# A nanobody against the helical face of Cas2

A tryptophan set in a helix, among leucines and polar side chains, is the most distinctive residue of this site. The target is the CRISPR-associated endoribonuclease Cas2 from unclassified candidate division Zixibacteria, possibly one domain of it, and the binder is a nanobody. All structures and outcomes here come from computation, with no experiment behind them.

Target sequence: MYYLVSYDIADNKQRGRAAKILDDYGSRVQKSVFEIAGLSDEMWKNCLARLNKYVKLGDEDSIRIYLMCETCRGKVQVIGKGPAPMESPDVIII

Starting nanobody: EVQLVESGGGLVQPGGSLRLSCTASGMISSILWMGWYRQAPGNQRELAATIFIGGGTSYADSVKGRFTISRDKNTVYLQMNSLKPEDTAVYYCHLYEWPRGGDGGDYWGQGTQVTVSS

Here is the predicted structure of the unmutated complex.
Amino acid sequence: MYYLVSYDIADNKQRGRAAKILDDYGSRVQKSVFEIAGLSDEMWKNCLARLNKYVKLGDEDSIRIYLMCETCRGKVQVIGKGPAPMESPDVIII
Amino acid sequence: EVQLVESGGGLVQPGGSLRLSCTASGMISSILWMGWYRQAPGNQRELAATIFIGGGTSYADSVKGRFTISRDKNTVYLQMNSLKPEDTAVYYCHLYEWPRGGDGGDYWGQGTQVTVSS
Repeated sequence: MYYLVSYDIADNKQRGRAAKILDDYGSRVQKSVFEIAGLSDEMWKNCLARLNKYVKLGDEDSIRIYLMCETCRGKVQVIGKGPAPMESPDVIII
Repeated sequence: EVQLVESGGGLVQPGGSLRLSCTASGMISSILWMGWYRQAPGNQRELAATIFIGGGTSYADSVKGRFTISRDKNTVYLQMNSLKPEDTAVYYCHLYEWPRGGDGGDYWGQGTQVTVSS
């Protein structure tokens, strides 16, 4: 499964916690956007549970989670010099 | 406080189908995932299926291709096809939410019995 996680968190401390947690599970592709690929359901549950436990959202804060199919992920394009879309960590064995 | 009510269990012959449902009441802000666990006599409770926030699904290998989890708002469903005697268990609904006042966020149903017997 491929996830795009985007957050809008006003408080600097809480925003930093979200980024630090997401860094353990995926790659930061924009200031508040992470790409996550190839997690087991156990690791994904752990990611969500850590965000729940350690990140306090204010009234206008949000975390958005987008599921993307494997084929759809391969069609992501980048305009500009940002990082390429994250490859699936599920290694293709040749 | 969130309460989970399961339904749809029962007795069915091998190869049959059942559809479990579980409705969460008490209103919650965000469901991070819902799922179905099962416990056969003498065994530990095991995960059967999960549906995550955003719609991603996961299945235990033993049920993959036969069971389908789906969600409509606060109700989760488990469509169980091609049932086998080894699917006999008490099935428990599980919900993990983004809590404000309910620290922990884990909720369990009382269980519904599924029996697959000729």

Numbering is sequential along each chain, and every swap is in the binder. The target's helical face presents D41, W44, K45, L48, A49, L51 and N52. Nearby are its strand residues Y3, I63, I65 and L67, and its loop residues M1, V55, K56, L57 and D59. Each design is built on the running best and compared with it.

## Along the target helix

Y96W, in CDR3, underperforms badly in silico. The starting tyrosine rests on target A49 and hydrogen-bonds to target N52, whereas the variant has no reliable binding pose. Tryptophan is bulkier and lacks the hydroxyl, and either difference could spoil the fit.

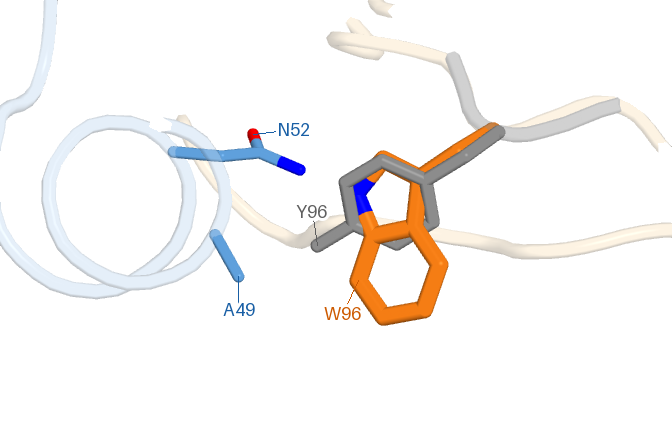
Y96W beside target A49 and N52, with the old side chain gray, the new one orange and target residues blue. In every panel, a dashed line is a polar contact in that particular model; the text goes by what most predictions agree on, which may be fewer bonds.

L32I, in CDR1, is predicted to be very damaging. Leucine lies against target L48 and N52, and with isoleucine the complex cannot be placed with confidence. The two are equally hydrophobic, so the position of the branch probably matters.

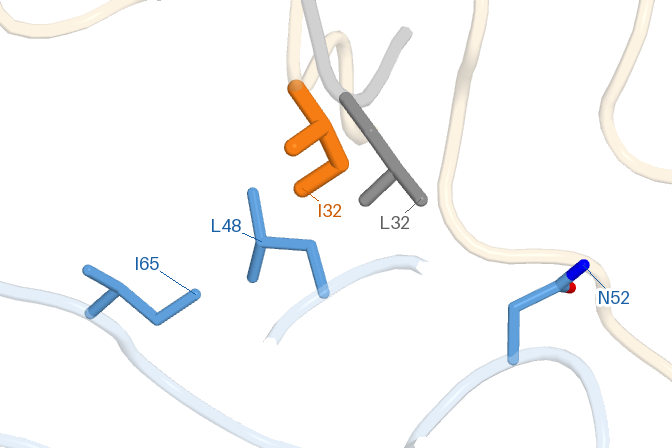
L32I with target L48, N52 and I65.

S29F/G56F is far inferior by the score. Binder S29 in CDR1 has no consistent partner, and G56 in CDR2 only grazes target M1, Y3 and L67. With no dependable pose, the loss cannot be assigned to either new ring.

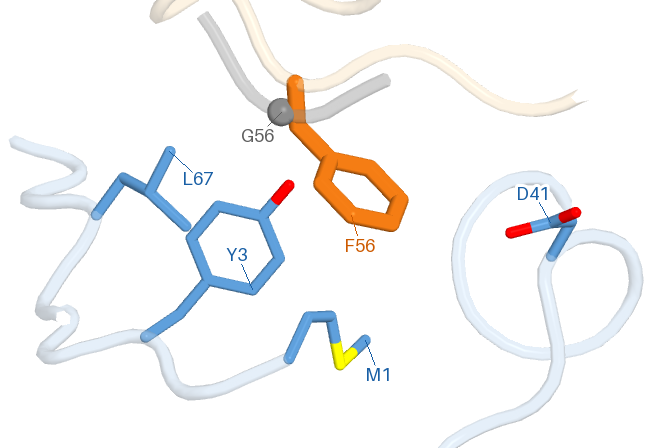
G56F with target M1, Y3, D41 and L67.

S58N/P99N outperforms the start in silico and becomes the running best. At CDR2 position 58, asparagine packs and hydrogen-bonds with target D41, just as serine does. In CDR3, P99 merely brushes target N52, while N99 hydrogen-bonds to it, including through the backbone. Replacing proline frees a backbone NH, a plausible source of the gain, though the swaps are not separated.

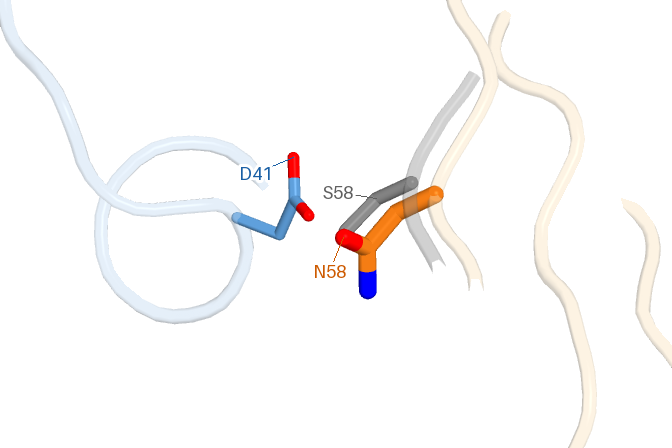
S58N next to target D41.

L32G/I53Y is expected to hurt severely. In the running best, binder L32 contacts target N52, and I53 in CDR2 sits on target L48. The variant's pose is uncertain, and either the missing side chain or the added bulk could be responsible.

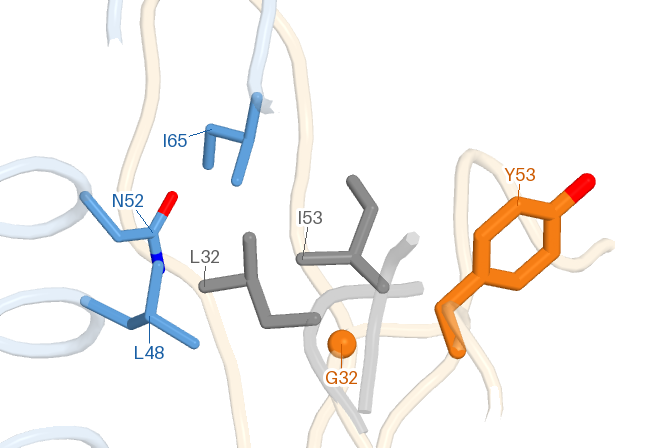
I53Y and L32G with target L48, N52 and I65.

G56Y/Y96L is computed to be highly unfavorable, and no trustworthy pose emerges. A ring replaces the glycine near target M1, Y3 and L67, while leucine replaces the tyrosine that covers target A49 and N52. Leucine cannot supply that tyrosine's hydrogen bond to N52, which may be part of the cost.

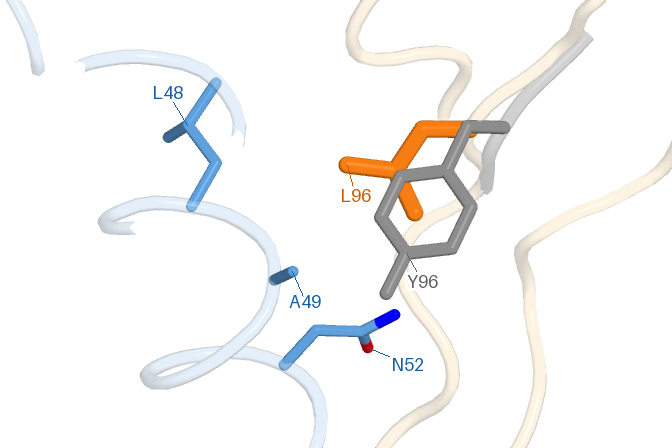
Y96L with target L48, A49 and N52.

## CDR3 and the surroundings of target N52

R100D, in CDR3, underperforms the running best by a wide margin in silico. The arginine only skims target N52, V55, K56 and L57, yet aspartate leaves the docking unresolved. Such light contacts do not explain the result, although the charge reversal may matter.

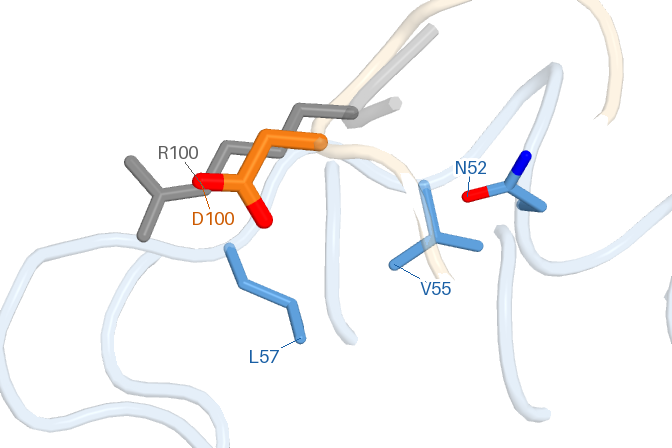
R100D near target N52, V55 and L57.

N58S/E97Q is predicted to be advantageous and is carried forward along with N99. The restored serine keeps the packing and hydrogen bond with target D41, and Q97 in CDR3 keeps glutamate's backbone hydrogen bond to target N52. These unchanged contacts leave the gain unexplained. Removing a negative charge could help, but neither swap is tested alone.

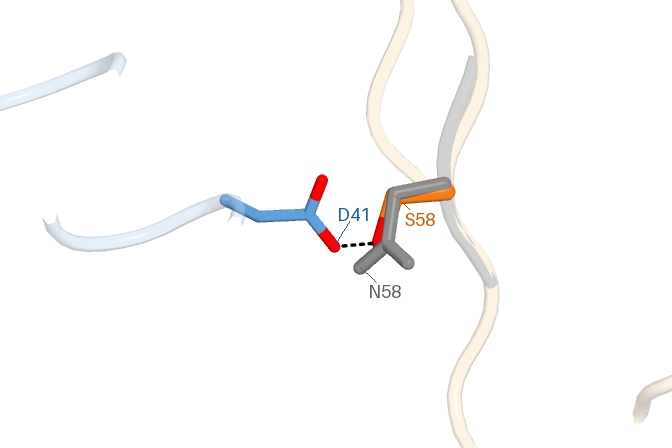
N58S next to target D41.

Y96L on its own is expected to hurt greatly. Leucine still touches target A49 but loses both the packing and the hydrogen bond with target N52. A new hydrogen bond from binder Y37 to target K45 does not compensate. Taken with Y96W, this suggests that the position needs tyrosine's particular pairing of ring and hydroxyl.

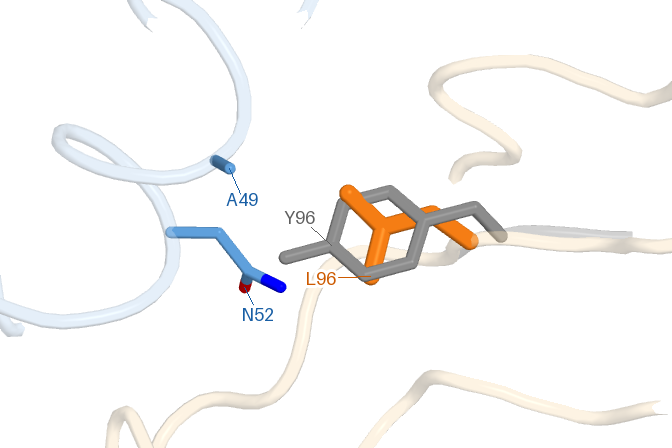
Y96L with target A49 and N52.

L32E/N99F scores as markedly inferior and has no credible pose. Binder L32 lies on target L48 and N52, and N99 makes a backbone hydrogen bond to the same N52. A carboxylate against L48 is likely a poor match, though the new ring could also contribute.

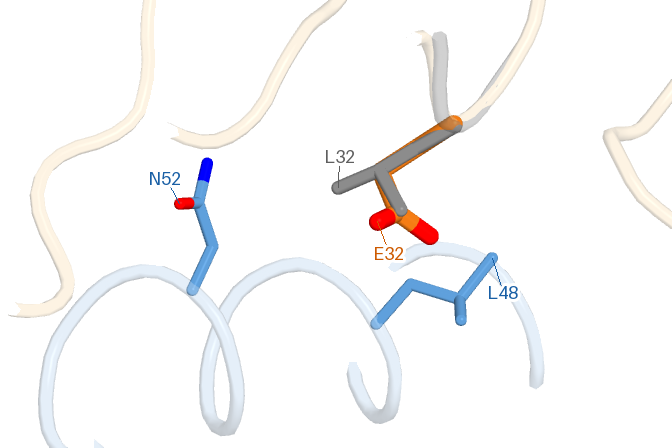
L32E with target L48 and N52, the variant laid onto the earlier design's pose.

## The strands and loops flanking the helix

G56F alone is computed to be favorable and joins the running best. Where glycine hardly reaches target M1, Y3 and L67, phenylalanine packs against them, presumably covering a hydrophobic patch. Binder I53 gains a backbone hydrogen bond to target Y3, while binder S58 gives up its packing on target D41. The earlier loss with S29F/G56F may therefore reflect S29F or the different CDR3 background.

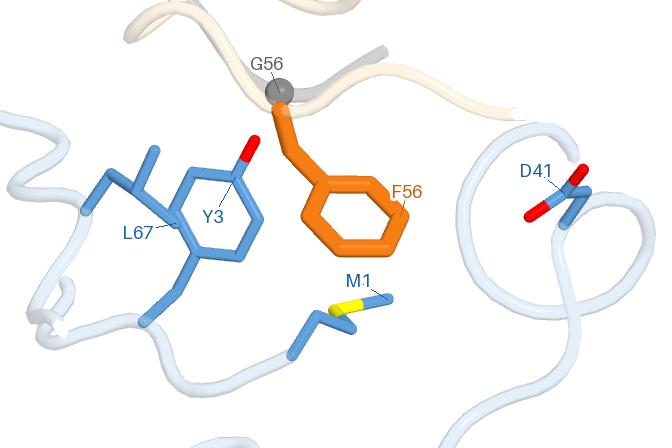
G56F with target M1, Y3, D41 and L67.

With W98L, in CDR3, the predicted damage is large. Tryptophan spans target L51, N52 and L57, and the leucine variant finds no convincing pose. A smaller aliphatic side chain probably cannot bridge helix and loop as the broad indole does.

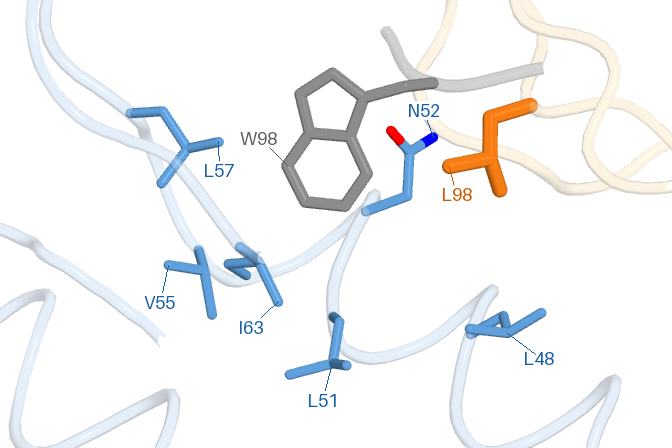
W98L among target L48, L51, N52, V55, L57 and I63.

G54Y/N99L falls far behind in silico. In CDR2, tyrosine trades glycine's faint contact with target L67 for a faint one with target I65, while L99 retains the backbone hydrogen bond to target N52. Binder I53 loses its hold on target Y3 and I65, and binder L32 leaves target N52. Binder T50 gains packing on target K45, and binder R100 hydrogen-bonds to the backbone of target G58. The pattern suggests a displaced CDR2, without isolating either swap.

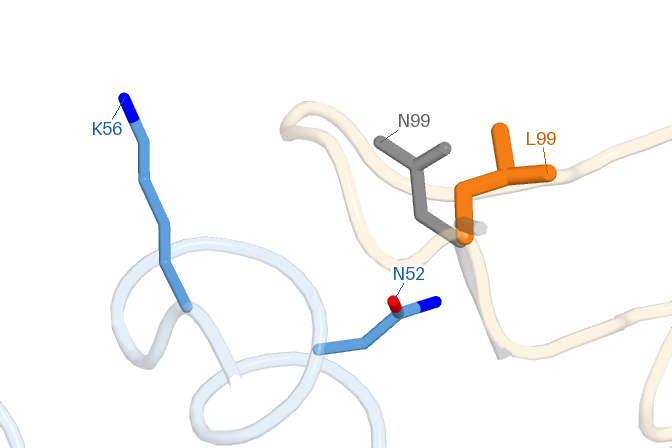
N99L near target N52 and K56.

Y96K/W98S is computed to be strongly unfavorable, with no settled pose. It removes the tyrosine on target A49 and N52 together with the tryptophan on target L51, N52 and L57. The result fits the predicted losses from replacing either ring alone.

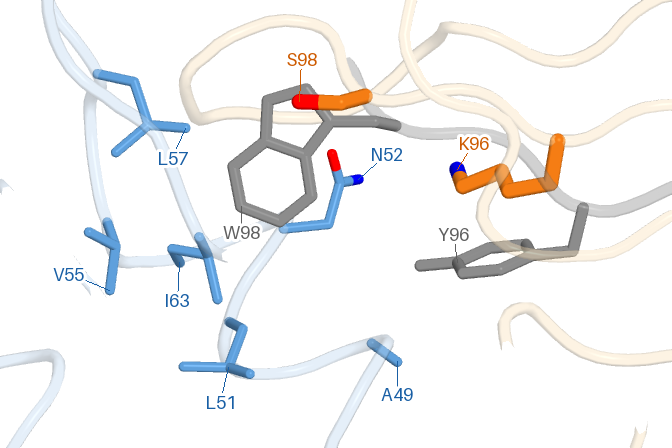
W98S and Y96K with target A49, L51, N52, V55, L57 and I63.

## CDR2 and its neighbouring loops

W33Y/N99Q is predicted to be tolerated, about level with the running best, which stays unchanged. In CDR1, tyrosine covers target K45 and L48 as tryptophan does, and Q99 preserves the backbone hydrogen bond to target N52. These conservative replacements appear able to do the same jobs.

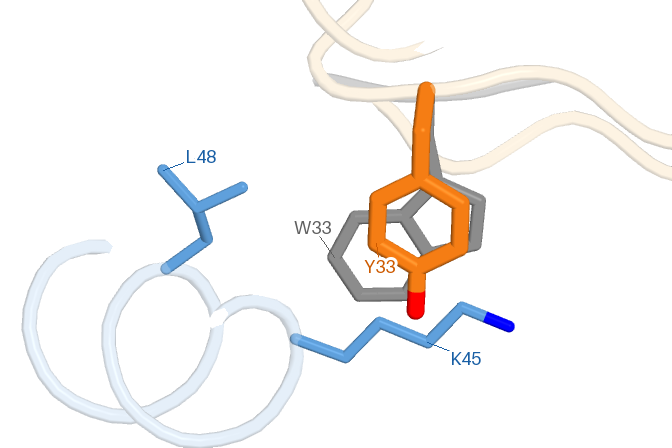
W33Y against target K45 and L48.

F52L, in CDR2, is much inferior by the score. Phenylalanine packs against target D41, W44 and K45, but leucine loses W44. Binder T50 picks up target K45, while binder L32 slips off target L48 and binder I53 loses target Y3 and I65. The ring seems to help position its neighbours.

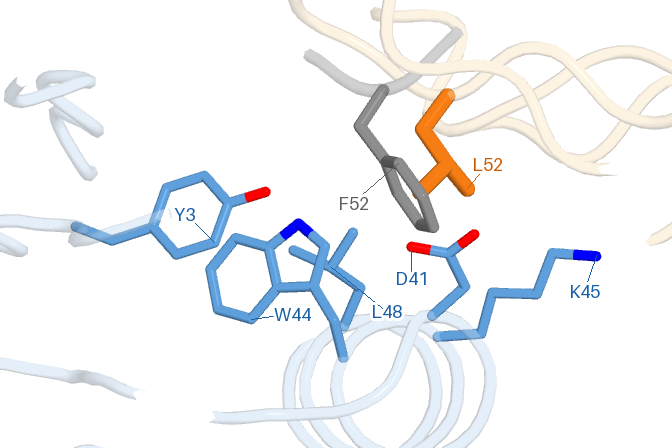
F52L with target Y3, D41, W44, K45 and L48.

I53F is expected to do substantial harm. Isoleucine packs on target I65 and makes a backbone hydrogen bond to target Y3, whereas phenylalanine holds no lasting contact. Binder F56 also loses target L67, so the larger side chain may be pushing CDR2 off the strands. New contacts from binder T50, G101 and D103, to target K45, N52 and K53 respectively, do not offset this.

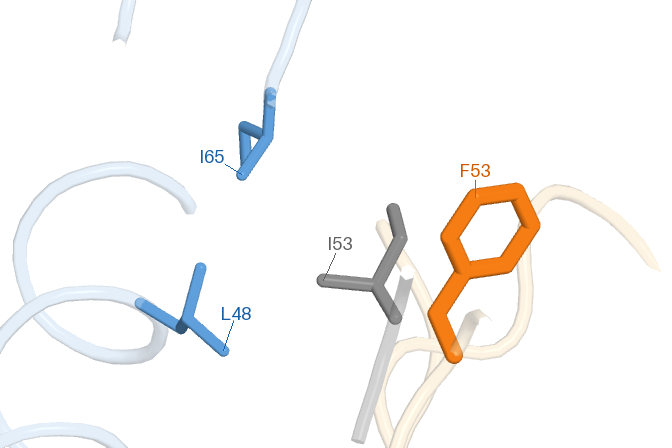
I53F near target L48 and I65.

R100H is neutral in silico and is not kept. Arginine now just grazes target D59, and histidine grazes target N52 and K56. Binder G101 and G102 gain backbone hydrogen bonds with target N52 and K53, and binder D103 forms a salt bridge to that lysine. Extra polar contacts here bring no clear predicted benefit, and arginine itself appears dispensable.

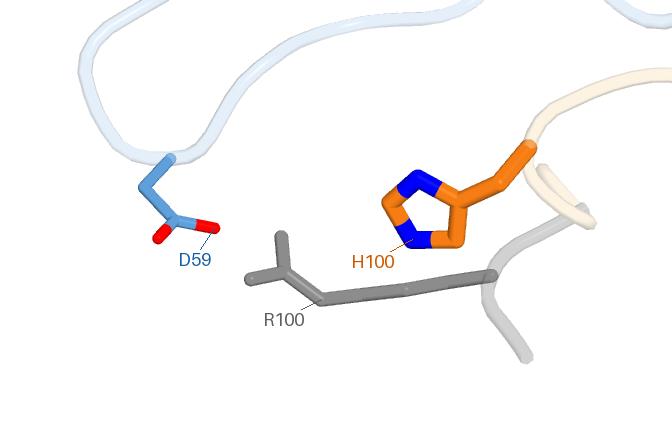
R100H near target D59.

F52I underperforms the running best in silico, though less severely than F52L. Isoleucine retains target D41, W44 and K45. Binder I53, however, moves its backbone hydrogen bond from target Y3 to W44 and gains packing on L48, and binder T50 again meets target K45. Binder L32 loses target L48, and binder F56 loses target L67. Both aliphatic replacements disturb the neighbours, suggesting that the flat ring matters beyond simply touching W44.

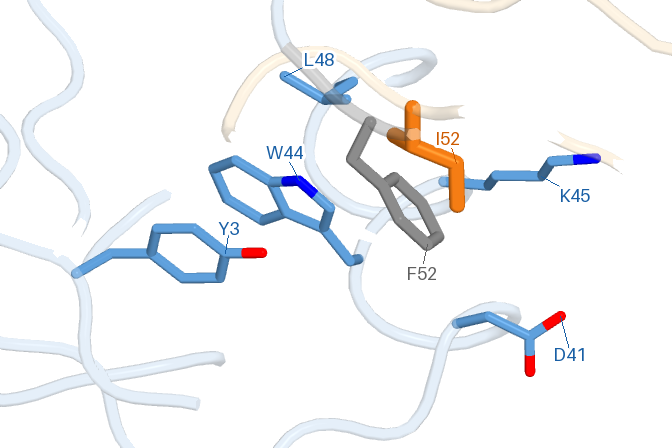
F52I with target Y3, D41, W44, K45 and L48.

## What this target wants

The best design overall carries G56F/E97Q/P99N. It is far superior to the start by the score, and its predicted interface is confident.

Final nanobody: EVQLVESGGGLVQPGGSLRLSCTASGMISSILWMGWYRQAPGNQRELAATIFIGGFTSYADSVKGRFTISRDKNTVYLQMNSLKPEDTAVYYCHLYQWNRGGDGGDYWGQGTQVTVSS

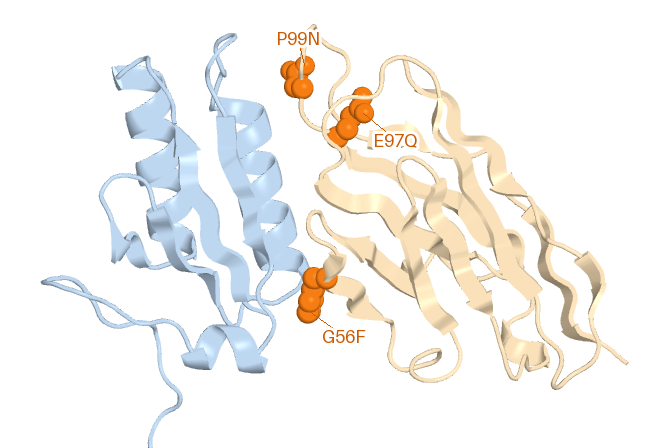
The final complex, with the target pale blue, the binder pale orange and side chains that differ from the start as orange spheres.

The predictions favor a row of aromatic binder residues along the target helix. F52 meets D41, W44 and K45, tryptophan or tyrosine at 33 covers K45 and L48, Y96 meets A49 and N52, and W98 spans L51, N52 and L57. Binder L32 completes the packing on L48 and N52.

On the strand side, they favor binder F56 over target M1, Y3 and L67, with I53 against target I65 and its backbone bonded to Y3. Target N52 is the polar hub, hydrogen-bonded by binder Y96 and through backbone bonds at 97 and 99. Glutamine at 97 and asparagine or glutamine at 99 suit this arrangement, while serine at binder 58 suffices for target D41.

The predictions argue against aliphatic replacements at binder 52, 96 and 98, tryptophan at 96, isoleucine at 32, a ring at 53 and aspartate at 100. They favor adding bulk where a glycine faces uncovered hydrophobic surface, as at binder 56, while preserving the shapes already fitted to the helix.